Shaping a helical minibinder against a poppy SUI1 domain

The site on this SUI1 domain-containing protein from Papaver is mostly exposed strand and loop, rich in arginines and amides, with little hydrophobic surface. A binder must cover the few nonpolar spots while satisfying polar groups that would otherwise face water. All structures and outcomes here are computed, with no affinity measurement behind them.

Target: MLDELNLRLSFGDDPFGEKDNFSGKRAAKSKGTYVHLRIHKRKGKRCLTTVEGLNPELNLENILKEFKKSFCCNGNVAQDKELGKVIQLQGDQRKNVLDSLVRAGVSDKEDIKIHGY

Starting binder: SSEEEEEELSEEEREARRERFKKRYREEKEAAFKELQEAAKTLSDAELRDIILDALLDMWDLLAELPDEKDKEKYNDEINKVYQEMLAIVEARQ

Folding the sequences together gives this model.
């Protein structure tokens, strides 16, 4: 509920839900830009979920806060030289992140790739 | 003999938890850097990133011992900086 408002304000790209699809502007919402959800399994049943490819103009710190609260987990926003900002979450949060991003309208389900099955 | 009945922690108990955490966190951090620096002499980037992820998870597990959310937030920020420092070791070897 409250998460949707914060995420929508962070988009900034489509204020009225109407899109000006003239040539040359599709790069801002490129279809080739996916959100990638990966799991990194470690010893002792511990694991870490990474969220890659979120629009860097989004307020990732607020998104992280909502994830930590909603999923009851630790997490960080880390800067990666090649991937940009990456959200890291304790545990296997891939399903929770997918559901949250889709519900908030941040991404369509088809634009999210889940890895590590 | 008295007993602890509630979840309420005295200030003395809170400070003891903070001191125990600080000691364990320093030990985990120092051990992680030592392991990473030695491993960086021979192991691949992928293997080094595994070491860094294990260290991150170890330090995150310690956060549960802190009595206050403000302390958890403070040390979570520190852990993120430590994570970046460990990544810098990988980058510095080439």
């Amino acid at each position: 509920m409250l998460d949707e408002l914060n995420l929508r304000l962070s988009f900034g790209d489509d204020p009225f839900g109407e899109k000006d699809n003239f040539s040359g502007k599709r790069a801002a919402k490129s279809k080739g830009t996916y959100v990638h959800l990966r799991i990194h399994k470690r010893k002792g049943k511990r694991c870490l979920t990474t969220v890659e490819g979120l629009n860097p103009e989004l307020n990732l710190e607020n998104i992280l806060k909502e994830f930590k609260k909603s999923f009851c987990c630790n997490g960080n926003v880390a800067q990666d030289k090649e991937l940009g900002k990456v959200i890291q979450l304790q545990g296997d949060q891939r399903k929770n992140v997918l559901d949250s991003l889709v519900r908030a309208g941040v991404s369509d389900k088809e634009d999210i790739k889940i890895h590590g099955y | 003999s008295s007993e602890e009945e509630e979840e309420e922690l005295s200030e003395e108990e809170r400070e003891a938890r903070r001191e125990r955490f600080k000691k364990r966190y320093r030990e985990e951090k120092e051990a992680a850097f030592k392991e990473l620096q030695e491993a960086a002499k021979t192991l691949s980037d992928a293997e080094l990133r595994d070491i860094i992820l294990d260290a991150l998870l170890d330090m995150w597990d310690l956060l549960a011992e802190l009595p206050d959310e403000k302390d958890k937030e403070k040390y979570n920020d520190e852990i993120n900086k430590v994570y970046q420092e460990m990544l810098a070791i990988v980058e510095a070897r080439q």

The 94-residue binder meets the target through helices 3 and 4. Every mutation is in the binder, and each mutant is built on, and compared with, the best design so far.

W60→F changes a helix 3 tryptophan that lies against target L48, N74, G75, N76, Q88, L89 and Q90, with a backbone hydrogen bond to N74. Predicted verdict: an impaired binder. Phenylalanine keeps that bond but no longer reaches target L48, Q88 or L89. The smaller ring may cover this broad patch less well.

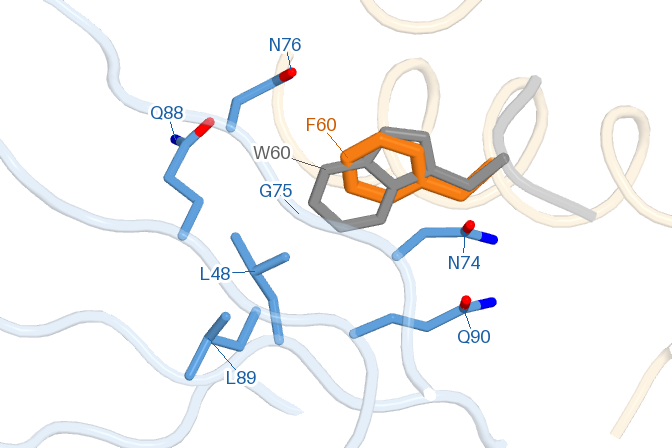
W60→F among target L48, N74, G75, N76 and Q88 to Q90, with the old side chain gray, the new one orange and target residues blue. In every panel, a dashed line is a polar contact in that particular model; the text counts only contacts that most of the models share.

E91→T replaces a helix 4 glutamate that just grazes target K81. The modelled hold is neither tighter nor looser. Threonine finds no lasting partner, and the glutamate apparently had little to give up.

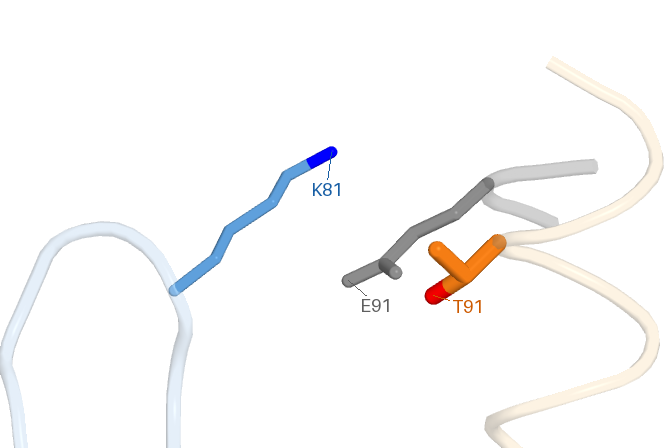
E91→T beside target K81.

L53→I alters a helix 3 leucine resting against target H40 and L48. The expected effect on affinity is beneficial, and the mutation is carried forward. Isoleucine touches the same residues, while binder R49 gains a salt bridge to target D80, binder L57 a backbone hydrogen bond to target R46, and binder E91 closer contact with target K81. Moving the side chain's branch may seat the helices better.

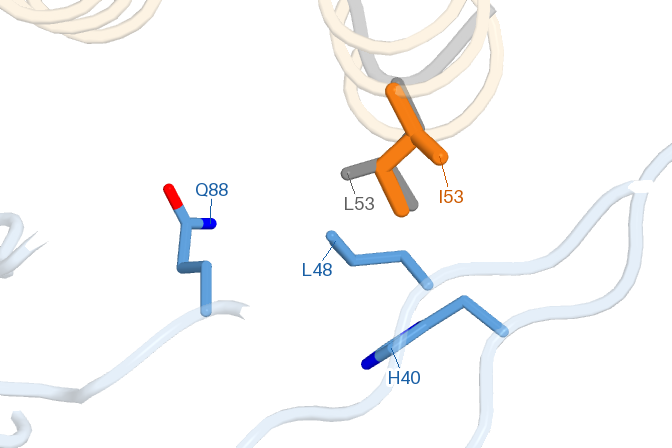
L53→I with target H40, L48 and Q88.

W60→F is next made alongside I53, with the tryptophan covering the same patch as before. This mutant is predicted to bind less strongly. Phenylalanine stays with target N74, G75 and Q90 but leaves L48, N76, Q88 and L89, again suggesting a cost to reduced coverage.

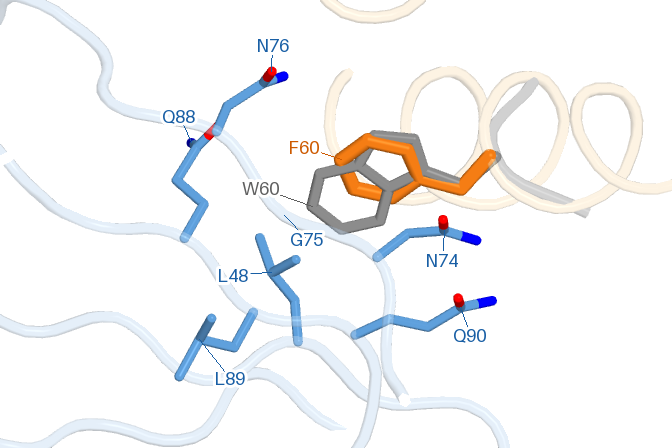
W60→F in the I53 design, with target L48, N74 to N76 and Q88 to Q90.

N76→H changes a helix 4 asparagine that hydrogen-bonds to the target's G75 backbone and to the target's own N76. The prediction is an impaired binder. Histidine keeps the G75 bond, touches target N74 and trades the N76 bond for one to target K68. Farther off, binder R49 loses target D80 and binder E91 loses target K81, so accommodating the ring may shift the binder.

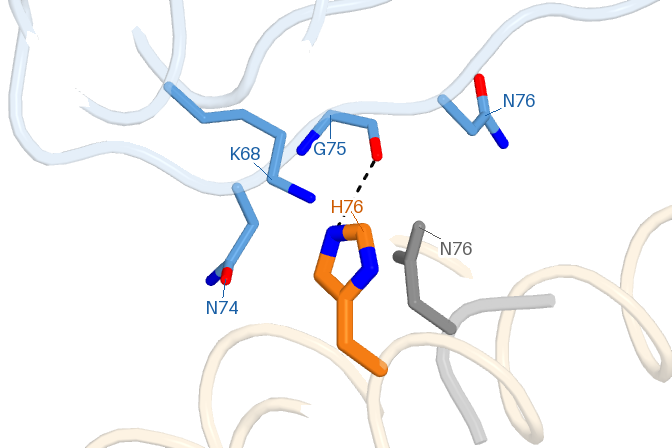
Binder N76→H with target K68, N74, G75 and N76.

D58→L swaps out a helix 3 aspartate that forms a salt bridge with target R46. The predicted hold is about the same. Leucine lies against the arginine instead, and neighbouring contacts reshuffle. Nonpolar contact with the arginine's long side chain may make up for the lost charge pair.

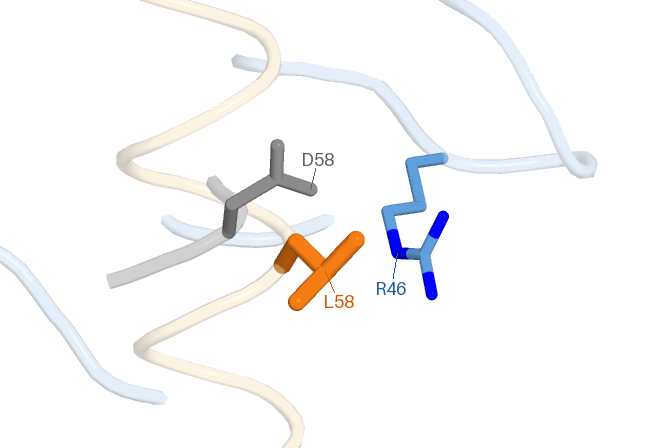
D58→L beside target R46.

E91→Q changes the glutamate now resting against target K81. The computed effect on affinity is beneficial, and Q91 joins I53 in the best design so far. Glutamine keeps that contact and hydrogen-bonds to target D80 and the K81 backbone. It has glutamate's reach, but can donate hydrogen bonds and brings no negative charge near the aspartate, which likely suits this loop.

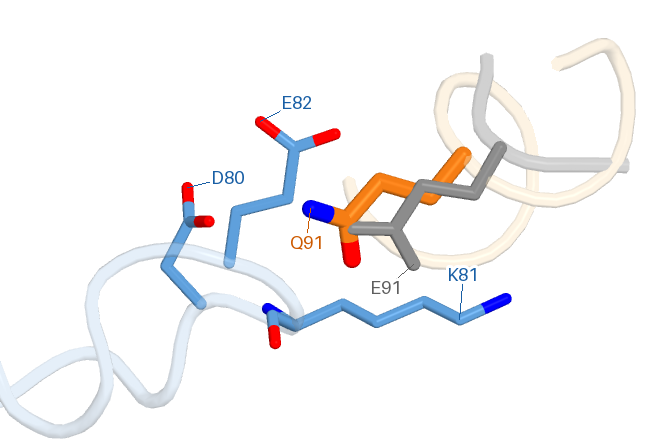
E91→Q with target D80, K81 and E82.

Q84→I replaces a helix 4 glutamine lying against target Q79. This mutant is expected to bind far less strongly. Isoleucine makes no persistent contact, and both the Q91 hydrogen bonds and the R49 salt bridge from binder to target loop disappear. The glutamine may help position helix 4 along that loop.

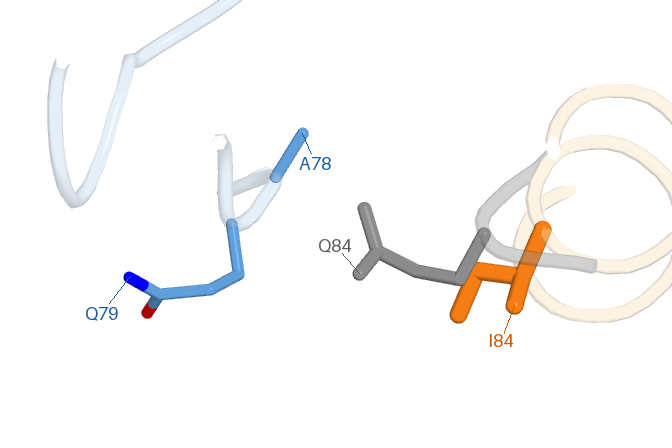
Q84→I with target A78 and Q79.

W60→F is now made with both I53 and Q91 present, where the tryptophan touches target L48, N74, G75, N76 and Q90. Predicted verdict: an equivalent binder, so W60 stays. Phenylalanine contacts target N74, G75 and Q90, with a backbone hydrogen bond to N74, while binder L56 takes up target L48. That, or the added support from Q91, may offset the smaller ring in this setting.

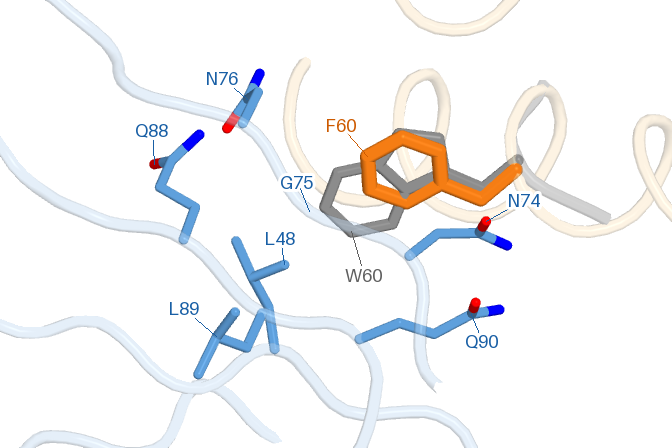
W60→F in the I53/Q91 design, with target L48, N74 to N76 and Q88 to Q90.

L87→P alters a helix 4 leucine that only brushes target Q79 and D80. The modelled hold is much looser. Proline has no stable partner, binder Y83 leaves target A78, and binder Q91 loses its hydrogen bonds. Lacking a backbone NH, proline probably distorts the helix that presents both residues.

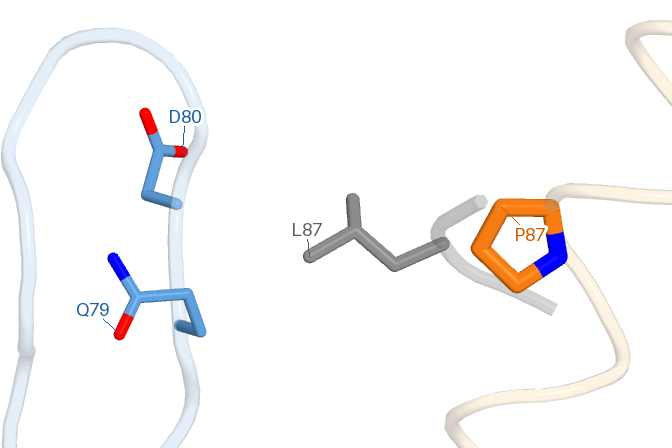
L87→P with target Q79 and D80.

W60→Y puts a phenol in place of the indole that spans target L48, N74 to N76 and Q90. The predicted effect on affinity is strongly detrimental. Tyrosine hydrogen-bonds to the target's G75 backbone and N76 but leaves L48, and binder Q91 loses its bond to the target's K81 backbone. Since phenylalanine is tolerated in this same design, the hydroxyl is the likely problem, perhaps because satisfying it displaces the ring.

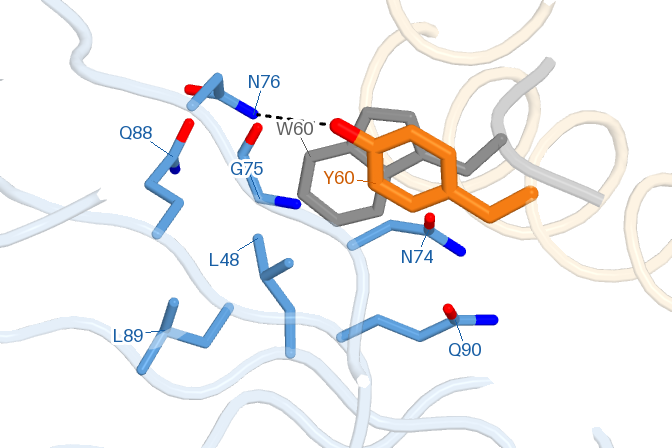
W60→Y with target L48, N74 to N76 and Q88 to Q90.

W60→L puts an aliphatic side chain over that same patch. This mutant is predicted to bind far less strongly. The complex cannot be modelled reliably, so there are no contacts to interpret. Leucine may simply lack the broad, flat face this surface needs.

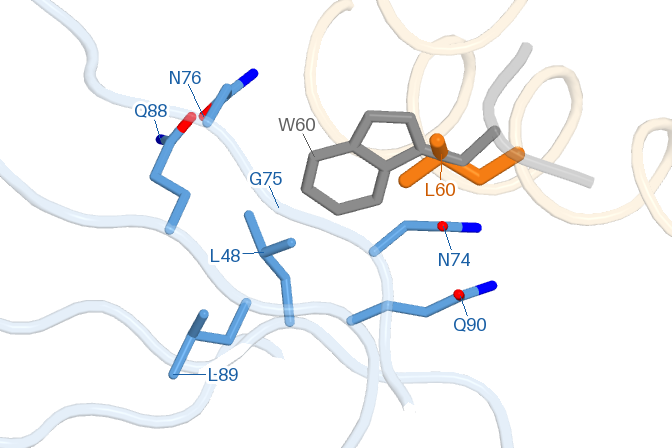
W60→L with target L48, N74 to N76 and Q88 to Q90.

Q84→H revisits the glutamine beside target Q79. The computed verdict is an impaired binder. Histidine touches target A78 and Q79 and hydrogen-bonds to the Q79 backbone, yet binder Q91 loses its bonds to target D80 and K81. As with isoleucine here, the cost seems to fall farther along the helix, and the local gains do not cover it.

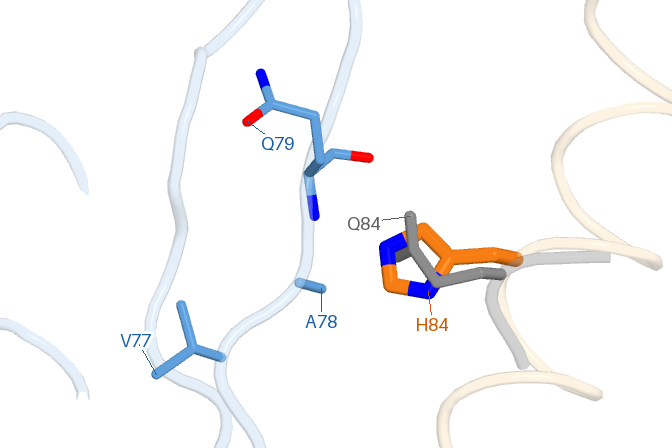
Q84→H with target V77, A78 and Q79.

Q91→I replaces the glutamine bonded to target D80 and the K81 backbone. The expected hold is looser. Isoleucine cannot form side-chain hydrogen bonds and falls out of regular contact. Like threonine, it removes the original negative charge without engaging the loop, suggesting that glutamine's advantage lies in its bonds.

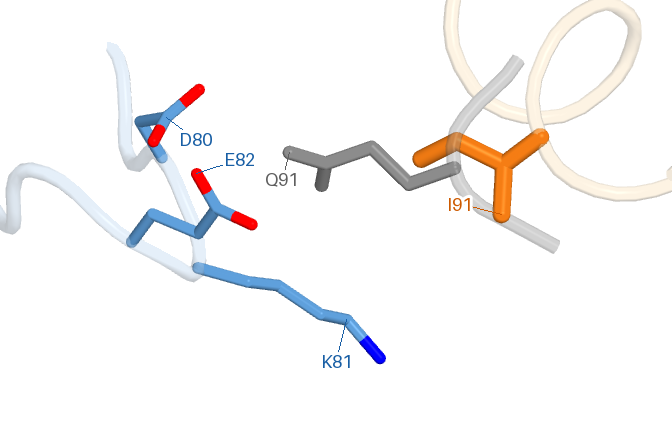
Q91→I with target D80, K81 and E82.

L56→F enlarges a helix 3 leucine in faint contact with target L48, N76 and Q88. The modelled effect on affinity is severely detrimental. Phenylalanine does meet target L48, but binder R49, W60 and Y83 lose target D80, N76 and A78, respectively. The ring probably wedges into a space too small for it.

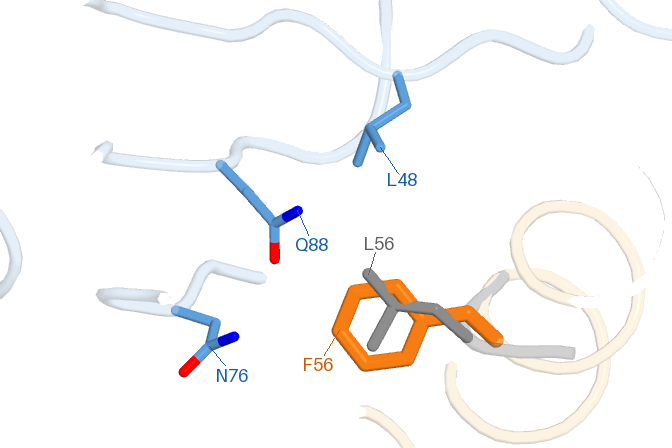
L56→F with target L48, N76 and Q88.

E73→K reverses the charge of a helix 4 residue that has no consistent partner on the target. This mutant is predicted to bind about as strongly. Lysine finds no partner either, which likely explains the indifference.

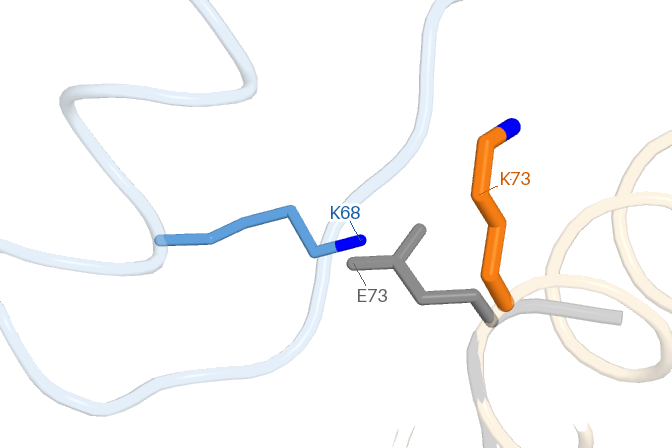
E73→K near target K68.

D54→Y replaces a helix 3 aspartate that is salt-bridged to target R42. Predicted verdict: an equivalent binder. Tyrosine lies against R42 and hydrogen-bonds to the target's K41 backbone, while binder D58 pairs with R42 and binder D50 lets go of it. The flexible arginine seems able to change partners at little cost.

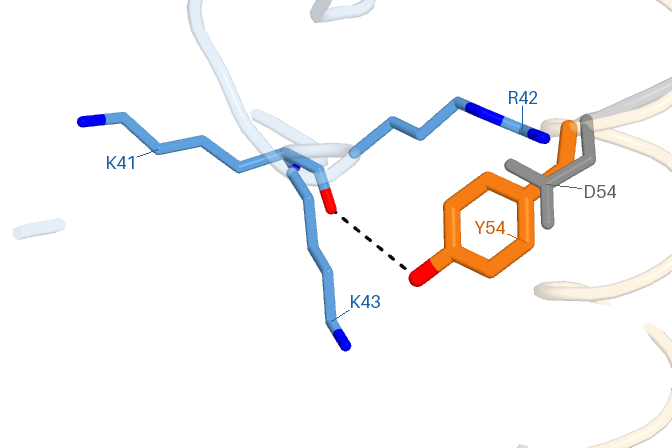
D54→Y with target K41, R42 and K43.

N80→G removes a helix 4 side chain that rests against target N76. The computed hold is tighter, and the mutation is kept. Glycine only skims that residue, and binder W60 loses contact with it, but binder N76 gains a hydrogen bond to target K68 and binder L87 settles against target D80. Glycine usually destabilizes helices, but here the freed space may let helix 4 fit more closely.

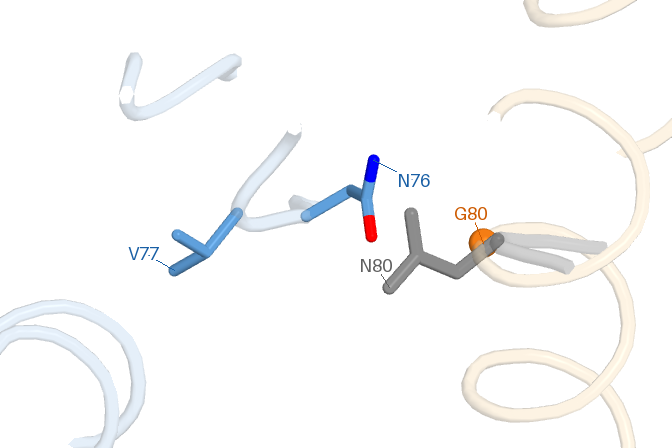
N80→G with target N76 and V77.

L87→F enlarges the leucine now lying against target D80. The expected effect on affinity is detrimental. Phenylalanine keeps that contact and binder Q84 adds one with target A78, so the contacts do not explain the decline.

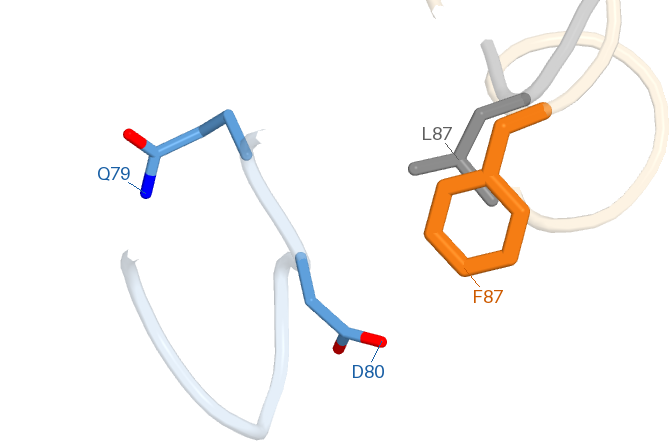
L87→F with target Q79 and D80.

The best design overall is L53→I/N80→G/E91→Q, predicted to bind far better than the starting binder, with a confidently modelled interface.

Final binder: SSEEEEEELSEEEREARRERFKKRYREEKEAAFKELQEAAKTLSDAELRDIIIDALLDMWDLLAELPDEKDKEKYNDEIGKVYQEMLAIVQARQ

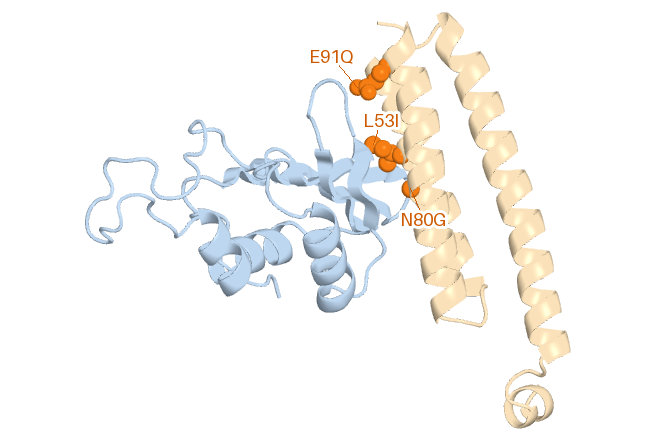
The whole final complex, with the target pale blue, the binder pale orange and the side chains that differ from the start as orange spheres.

On helix 3, the predictions favor a broad aromatic at binder position 60, over target L48, N74, G75 and Q88 to Q90. Tryptophan is the dependable choice, phenylalanine matches it in only one setting, and tyrosine and leucine fare far worse. Nearby, they favor isoleucine at 53 against target H40 and L48, and leucine over a bulky ring at 56. Binder D50, D54, D58 and D61 pair with target R42 and R46, although D54 or D58 can individually give way to a side chain that lies against the arginine.

On helix 4, the predictions favor glutamine at binder position 91 to bond with target D80 and K81, glutamine at 84 beside target Q79, asparagine over histidine at 76, and glycine over asparagine at 80. Leucine suits 87, where phenylalanine and especially proline are best avoided. Binder Y83 against target A78 and Q88, and the salt bridges from binder R49 to target D80 and binder E73 to target K68, also feature in the final model, though their worth there is untested. Above all, the predictions disfavor local gains that cost the binder its polar contacts with the target's D80 and K81 loop.